Interviewer: A phenylalanine sits on one of the target's helices, with acidic side chains nearby. What protein is this, and what faces it?

Designer: It is an actinomycete toxin of the RelE/ParE family, and facing it is a 63-residue minibinder that makes contact through two helices. Every structure and outcome here is a computational prediction, with nothing measured.

Interviewer: The target sequence is: MVEIESWIVEYYEGRDTFSSFESWMDSLSDVKFAALSAAIELVLVPNGLKLIGTPWLKHVEKGIFEFRIKYSAADIKAMYANLEINSPMPPAKILIRLFIHFHGSKIILLLNGYDKARNDKPKRQQMEIKLARLRLQRWRAGNKF

The starting binder is: SEEERREYNRRFIATLKELLAQFYAAPAAGGDGRAERRRVNEQIKALFSDKREYEREVRAAEQ

The predicted pose of the binder on its target:
């Protein structure tokens, strides 16, 4: 019997000098927010660690993965939502990266994200990785499990 | 129960798929569709908020 994985999504909510994950999501354009929503709930949650070895998920360092959203809205709908697509919208330029942690085979913790289409400097990605590392450390320190 | 959680998730995904279909159909409605896309995204945000609340309740009940 094959069971579909059912991961619980949790946002990092600790205070620091950077935007919370939720605030960052809310700052995205409507097209990017829709793509992010589709990617999280139709790709990441159902598949989890099974995405290792695919273009969706890259190991960054111990405990941290990069979830990579590079698909237009049409591609996501065609691949995963099984929706008929008849959209006059122009092609979307989506290059979104989320840094995430898988905890206890049950929780996907969303640490931080950034929109590489707006800022693709290598130094920015390294800064976001450092932020993910710090947030994971803090989340673990506050986690009584 | 695990079955109740699976049923919730099935309904959640069905609703999300419907909202995404509405999102991508908005420009075909004879305008640029921006206001309708924003309205649909607010519904998606509400759906996510409801799911986070549900998951918190489930975890609390399992303690």
């Amino acid at each position: 019997m094959v069971e579909i994985e059912s991961w619980i999504v949790e946002y990092y909510e600790g205070r620091d000098t950077f935007s919370s994950f939720e605030s960052w999501m809310d700052s995205l354009s409507d097209v990017k927010f829709a793509a992010l929503s589709a990617a999280i709930e139709l790709v990441l949650v159902p598949n989890g660690l099974k995405l290792i070895g695919t273009p969706w998920l890259k190991h960054v360092e111990k405990g941290i993965f990069e979830f990579r959203i590079k698909y237009s809205a049409a591609d996501i709908k065609a691949m995963y939502a099984n929706l008929e697509i008849n959209s006059p919208m122009p092609p979307a330029k989506i290059l979104i990266r989320l840094f995430i942690h898988f905890h206890g085979s049950k929780i996907i913790l969303l640490l931080n994200g950034y929109d590489k289409a707006r800022n693709d400097k290598p130094k920015r990605q390294q800064m976001e990785i450092k932020l993910a590392r710090l947030r994971l450390q803090r989340w673990r320190a506050g986690n009584k499990f | 129960s695990e079955e109740e959680r699976r049923e919730y998730n099935r309904r959640f995904i069905a609703t999300l798929k419907e909202l995404l279909a509405q999102f991508y159909a908005a420009p075909a409605a004879g305008g640029d569709g921006r206001a309708e896309r924003r309205r649909v995204n607010e519904q998606i945000k509400a759906l996510f908020s409801d799911k986070r609340e549900y998951e918190r309740e489930v975890r609390a009940a399992e303690q």

How do they meet?

Designer: The binder's first helix lays Phe12, Ile13, Leu16, Leu20 and Phe23 along the target helix spanning Asp30 to Leu42. Its second helix covers that phenylalanine, the target's Phe33, and forms salt bridges to the target's Glu10, Glu22 and Glu41. Each mutant is built on and compared with the incumbent, the best design so far.

Interviewer: Does the binder swap Ala25→Pro weaken or strengthen the grip?

Designer: It weakens the predicted grip greatly, and no reliable complex emerges. Ala25 has no stable contact to lose, so I suspect the fold: proline lacks the backbone NH that a helix uses for hydrogen bonding.

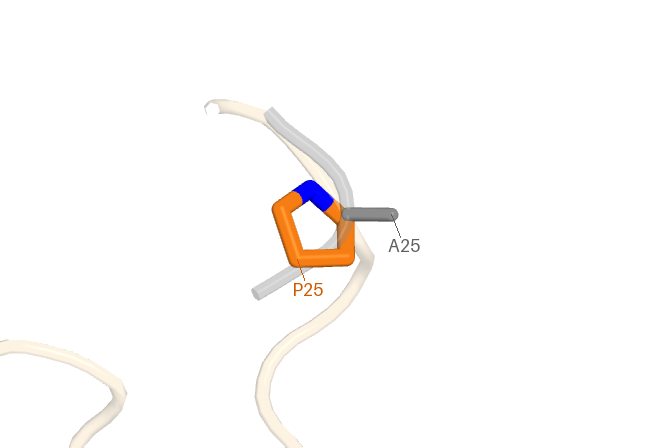
Ala25→Pro, with no target residue near enough to draw; close-ups show old side chains gray, new ones orange and target residues blue. In every panel, a dashed line is a polar contact in that particular model; the discussion ignores those that don't recur across predictions.

Interviewer: After Asn9→Asp with Arg59→Lys, does binding go down?

Designer: Yes, predicted binding falls and the pose becomes uncertain. Asn9 only grazes the target's Ser6, while Arg59 pairs with its Glu10. Lysine keeps the charge with less reach, and aspartate adds a negative charge facing an acidic target. Either could be responsible.

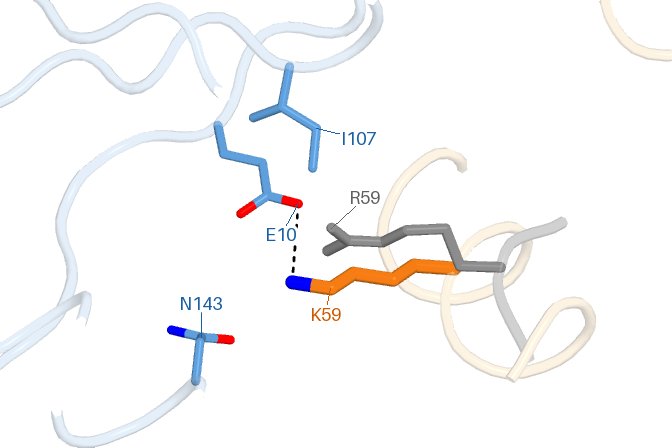
Arg59→Lys beside the target's Glu10, Ile107 and Asn143.

Interviewer: Would Phe12→Leu, Ala28→Gln and Glu55→Lys make a stronger or weaker candidate?

Designer: Much weaker, it seems, with no dependable pose predicted. In the incumbent, Phe12 rests on the target's Glu41, Glu55 lies against its Ile8, and Ala28 brushes its Pro88. The mutant shrinks one contact residue and reverses another's charge, so I can't single out a cause.

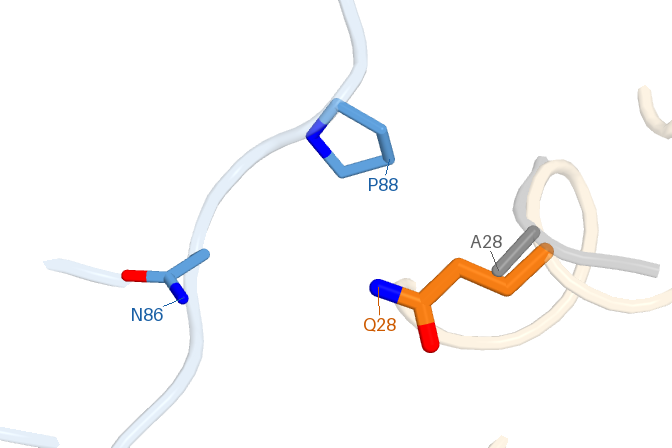
Ala28→Gln near the target's Asn86 and Pro88.

Interviewer: What is the impact of Leu16→Ala plus Glu62→Asp?

Designer: Predicted binding strength decreases sharply, and the binder's placement is unclear. Leu16 leans on the target's Glu41, and alanine probably leaves a gap there. Glu62 hardly reaches the target's Lys106, which makes it the lesser suspect, though not a cleared one.

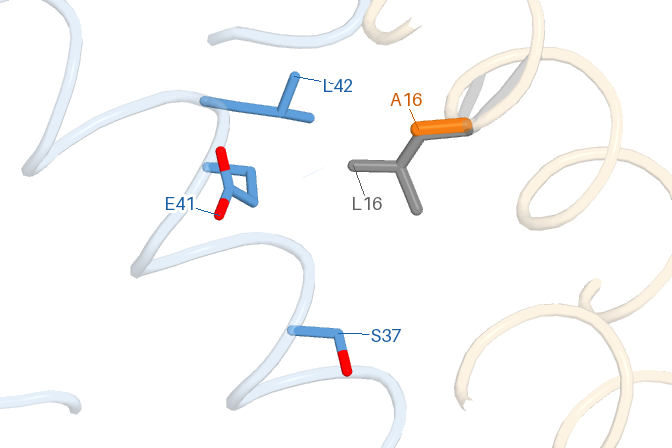
Leu16→Ala, laid onto the earlier pose, with the target's Ser37, Glu41 and Leu42.

Interviewer: So if I introduce Asn41→His and Lys51→Phe, does binding go down?

Designer: Yes, it is predicted to drop steeply, with no settled pose. The binder's Asn41 hydrogen-bonds to the backbone of the target's Asp30 and touches its Phe33, while Lys51 pairs with the target's Glu41. Two polar contacts give way to bulkier rings at once.

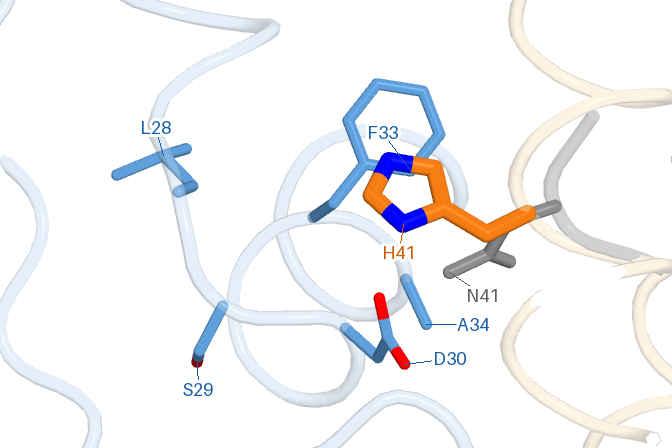
Asn41→His among the target's Leu28, Ser29, Asp30, Phe33 and Ala34.

Interviewer: After Asn41→Leu alone, how well does it bind?

Designer: Far less well, by the prediction, and the pose is again unreliable. Leucine cannot make the hydrogen bond to the target's Asp30, but it also differs in shape. Without a trustworthy structure, I can't say which difference matters.

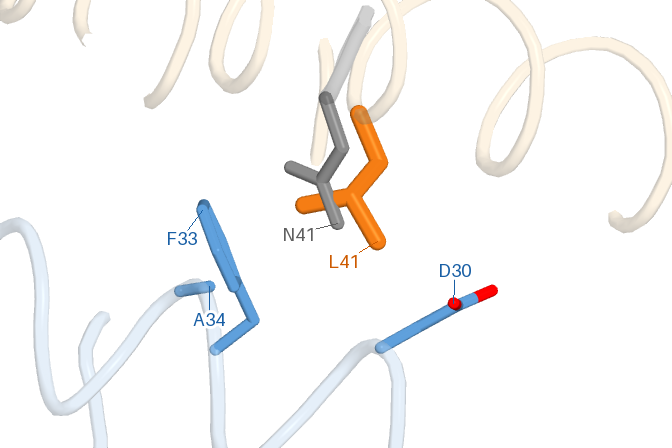
Asn41→Leu beside the target's Asp30, Phe33 and Ala34.

Interviewer: What do Pro27→Gly, Arg37→Glu and Glu55→Val do to the grip?

Designer: They weaken the modelled grip severely, leaving no convincing complex. Glycine gives up Pro27's contact with the target's Met89, glutamate puts a like charge near its Asp30, and valine, beside its Ile8, is a poorer helix former than glutamate. Any of these might contribute.

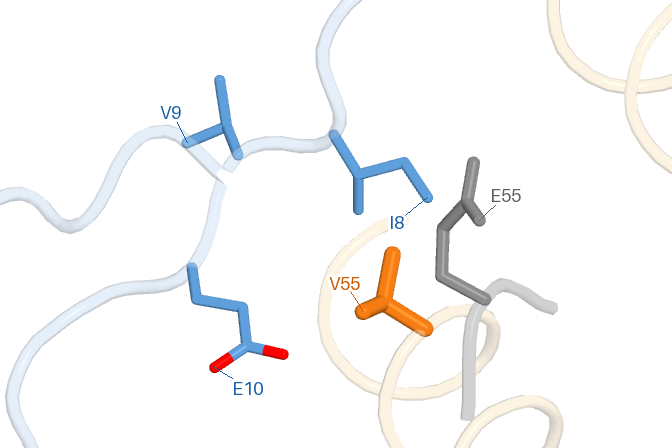
Glu55→Val near the target's Ile8, Val9 and Glu10.

Interviewer: With Leu20→Phe and Glu55→Val, is binding going down?

Designer: Yes, far down in the prediction, with the pose undetermined. Leu20 sits against the target's small Ala38, where a ring may be too bulky. But Val55 features in both this mutant and the previous one, so it remains a suspect too.

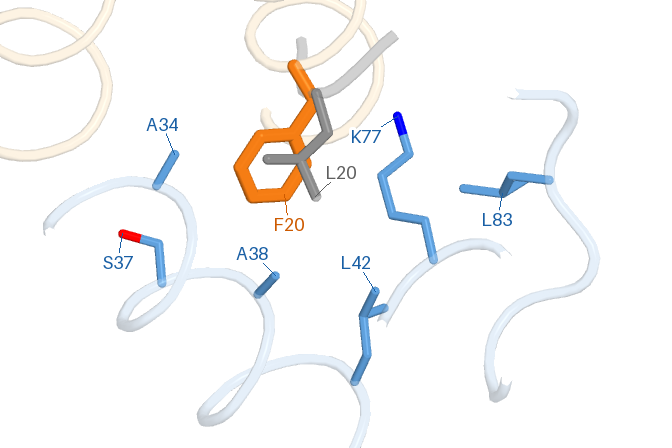
Leu20→Phe with the target's Ala34, Ser37, Ala38, Leu42, Lys77 and Leu83.

Interviewer: Would Glu55→Asn be a stronger or weaker candidate?

Designer: Stronger, the prediction says, and it becomes the incumbent. Asn55 still lies against the target's Ile8, and the binder's Arg37 gains contact with its Met89. A short, neutral, polar side chain may suit this strand near the acidic Glu10, though the contacts explain little of the gain.

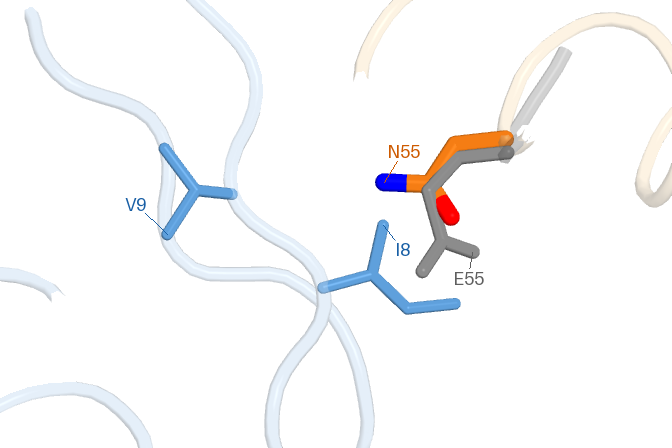
Glu55→Asn beside the target's Ile8 and Val9.

Interviewer: How do Arg38→His and Asn41→His affect binding strength?

Designer: Computed binding strength decreases. Position 38 loses its salt bridge to the target's Asp30, and His41 touches Asp30 and Phe33 without asparagine's hydrogen bond. The binder's Arg37 takes over the salt bridge, and its Ile13 and Leu20 add contacts, apparently without making up the difference.

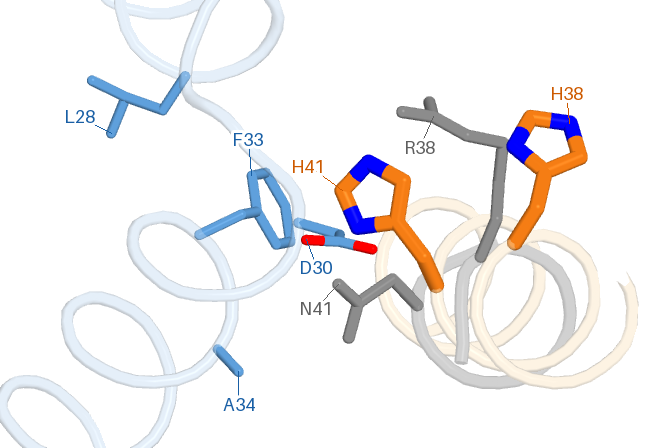
Asn41→His and Arg38→His with the target's Leu28, Asp30, Phe33 and Ala34.

Interviewer: If I introduce Asn41→Ile, does binding drop?

Designer: No, predicted binding holds steady, so the incumbent stays. Ile41 trades the hydrogen bond for packing against the target's Asp30, keeps Phe33, and the binder's Ile13 gains the target's Glu41. That bond therefore looks dispensable. Leucine's poor showing may reflect shape, although that mutant also still had Glu55.

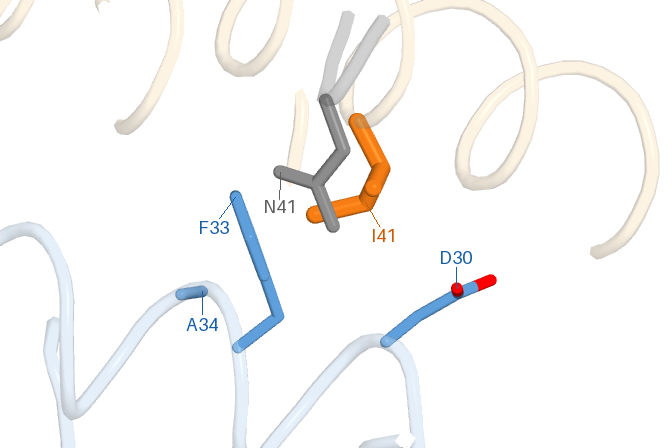
Asn41→Ile against the target's Asp30, Phe33 and Ala34.

Interviewer: How well does it bind after Phe23→Asp?

Designer: Probably far less well, and no credible pose is predicted. Phe23 spreads across the target's Asp30, Val31 and Ala34. Aspartate removes that broad nonpolar face and brings a negative charge toward Asp30, both plausible penalties.

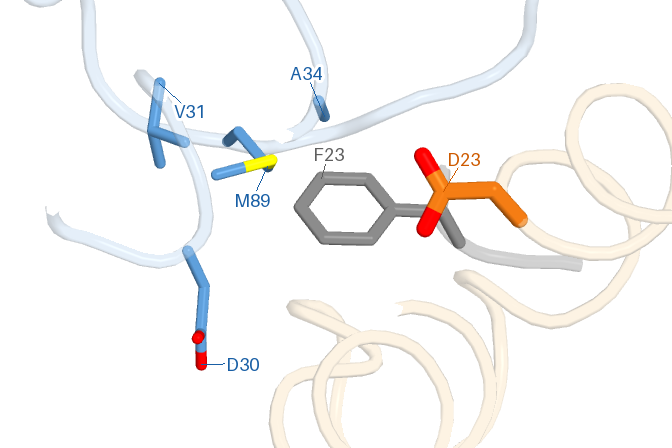
Phe23→Asp near the target's Asp30, Val31, Ala34 and Met89.

Interviewer: Does Arg34→Phe loosen or tighten the grip?

Designer: It loosens the predicted grip considerably. Both side chains merely skim the target's Asp30, so the contacts don't account for it. Losing a positive charge near that aspartate is one possibility.

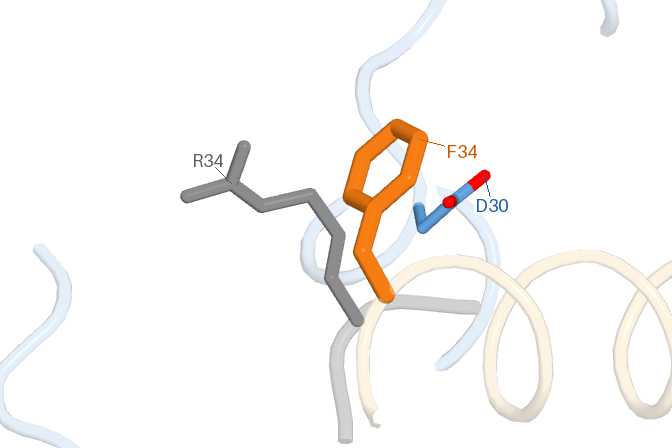
Arg34→Phe near the target's Asp30.

Interviewer: After Ile44→Val, Lys51→Met and Arg59→Gln, does binding decline?

Designer: Yes, heavily in the model, which finds no firm pose. Valine shortens a side chain covering the target's Phe33, while the other swaps remove the charges that pair with its Glu41 and Glu10. Their shares can't be separated.

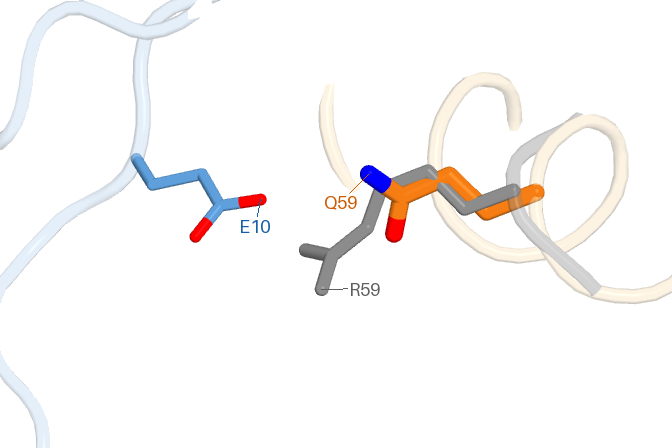
Arg59→Gln, laid onto the earlier pose, with the target's Glu10.

Interviewer: Is a mutant with Pro27→Tyr, Phe48→Leu and Arg59→Ile stronger or weaker?

Designer: Much stronger, as predicted, and all three swaps enter the incumbent. Pro27 had been only skirting the target's Ser87, whereas Tyr27 rests on its Val31. Leu48 keeps the target's Glu41 but lets go of Ser37. Ile59 exchanges the Glu10 salt bridge for the target's Ile8 and Ile107. The binder's Arg37 also moves from Met89 to pair with the target's Asp30, which its Asn41 now packs against too. New nonpolar contact at both ends of the site is a likely explanation, but no single swap can claim the credit.

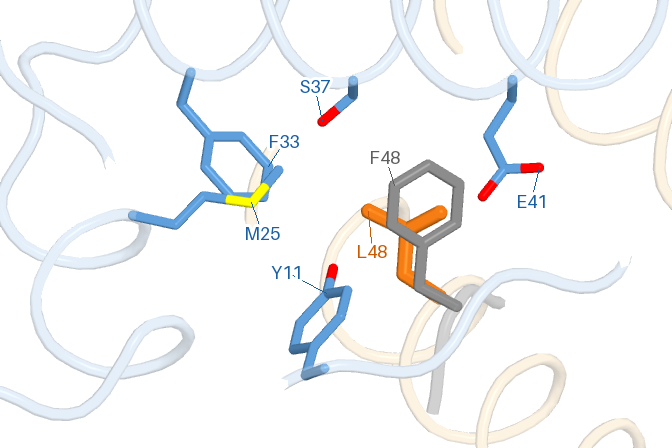
Phe48→Leu with the target's Tyr11, Met25, Phe33, Ser37 and Glu41.

Interviewer: What is the effect of Arg56→Gln?

Designer: Predicted binding strength is essentially unaffected, and the incumbent keeps arginine. A salt bridge to the target's Glu13 becomes a hydrogen bond, suggesting that a neutral polar partner is enough there.

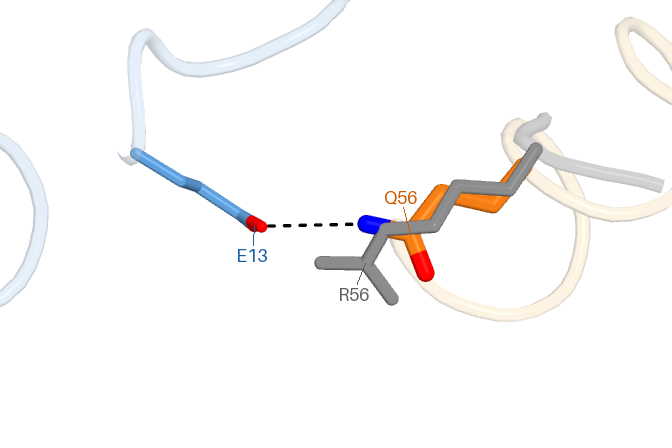
Arg56→Gln beside the target's Glu13.

Interviewer: If I introduce Leu20→Val, Phe23→Asn and Ile44→Val, does binding go down?

Designer: Yes, it is expected to plunge. Leu20 covers the target's Ala34 and Ala38, but valine scarcely reaches Ala38. Asn23 retains only a faint touch on Ala34, losing Asp30 and Val31. Val44 still meets the target's Phe33, and the binder's Glu62 gains Lys106. The lost packing points toward positions 20 and 23, consistent with Phe23→Asp.

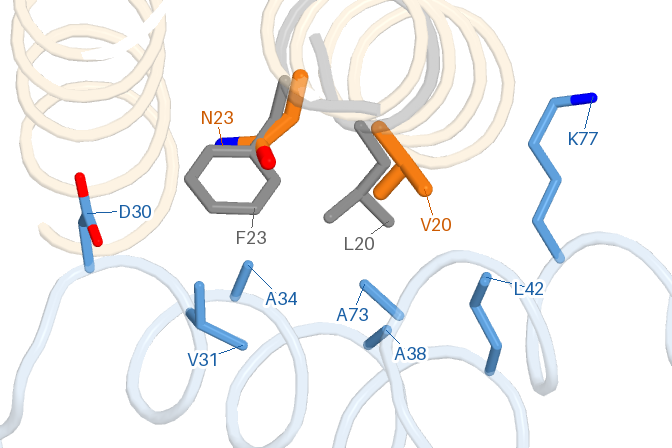
Leu20→Val and Phe23→Asn with the target's Asp30, Val31, Ala34, Ala38, Leu42, Ala73 and Lys77.

Interviewer: After Ala29→Arg with Asn41→Ile, how well does it bind?

Designer: Better than before, the prediction suggests, and both swaps are carried forward. Ile41 packs against the target's Asp30 and Phe33 without the hydrogen bond, and the binder's Glu62 gains the target's Lys106. Position 29 makes no lasting contact either way. Arginine might complement the target's acidity from a distance, but Ile41 was neutral only in an earlier design, so the credit stays open.

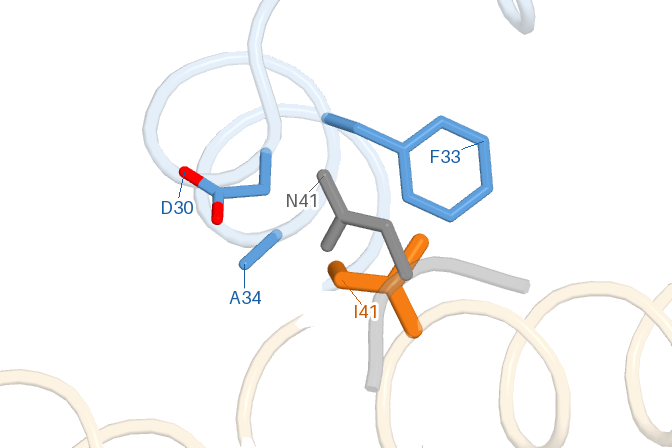
Asn41→Ile with the target's Asp30, Phe33 and Ala34.

Interviewer: Does Lys51→Glu weaken or strengthen the grip?

Designer: Neither: the predicted grip is about the same, and lysine stays. In this incumbent Lys51 has only marginal contact with the target's Glu41. Glutamate puts a like charge nearby at no evident cost, perhaps because the interface is now held elsewhere.

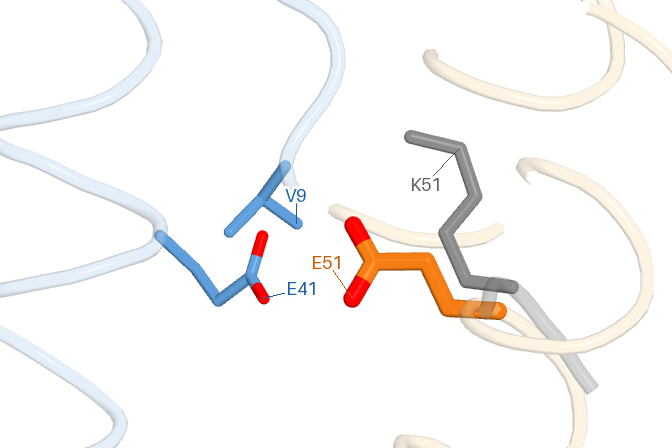
Lys51→Glu near the target's Val9 and Glu41.

Interviewer: Which design comes out best overall?

Designer: The one carrying Pro27→Tyr, Ala29→Arg, Asn41→Ile, Phe48→Leu, Glu55→Asn and Arg59→Ile. It is predicted to bind far better than the start, with a confidently modelled interface.

Its sequence is: SEEERREYNRRFIATLKELLAQFYAAYARGGDGRAERRRVIEQIKALLSDKREYNREVIAAEQ

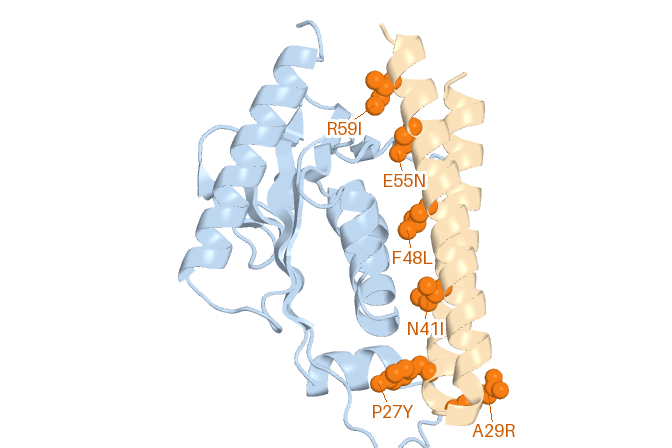
The whole final complex, target pale blue and binder pale orange, with side chains that differ from the start as orange spheres.

Interviewer: What does this target want from a binder?

Designer: The predictions favor nonpolar cover along its helix: the binder's Phe12, Ile13 and Leu16 over the target's Glu41 and Leu42, Leu20 over Ala34 and Ala38, and aromatic rings at 23 and 27 on Val31. The binder's Ile41, Ile44 and Leu48 surround the target's Phe33. On the strands, they favor Ile59 against the target's Ile8 and Ile107, and Asn55, which in the best design hydrogen-bonds to the backbone of the target's Val9.

Around that packing, the binder's Arg37, Arg52 and Arg56 pair with the target's Asp30, Glu22 and Glu13, and its Glu62 with Lys106, though charge looks optional at 56 and, in the best design, at 51. The predictions disfavor proline at 25, small polar residues at 23, phenylalanine at 34 and, in the starting design, leucine at 41. Shrinking Leu16 or resizing Leu20 also looks risky, although those swaps only appear alongside others.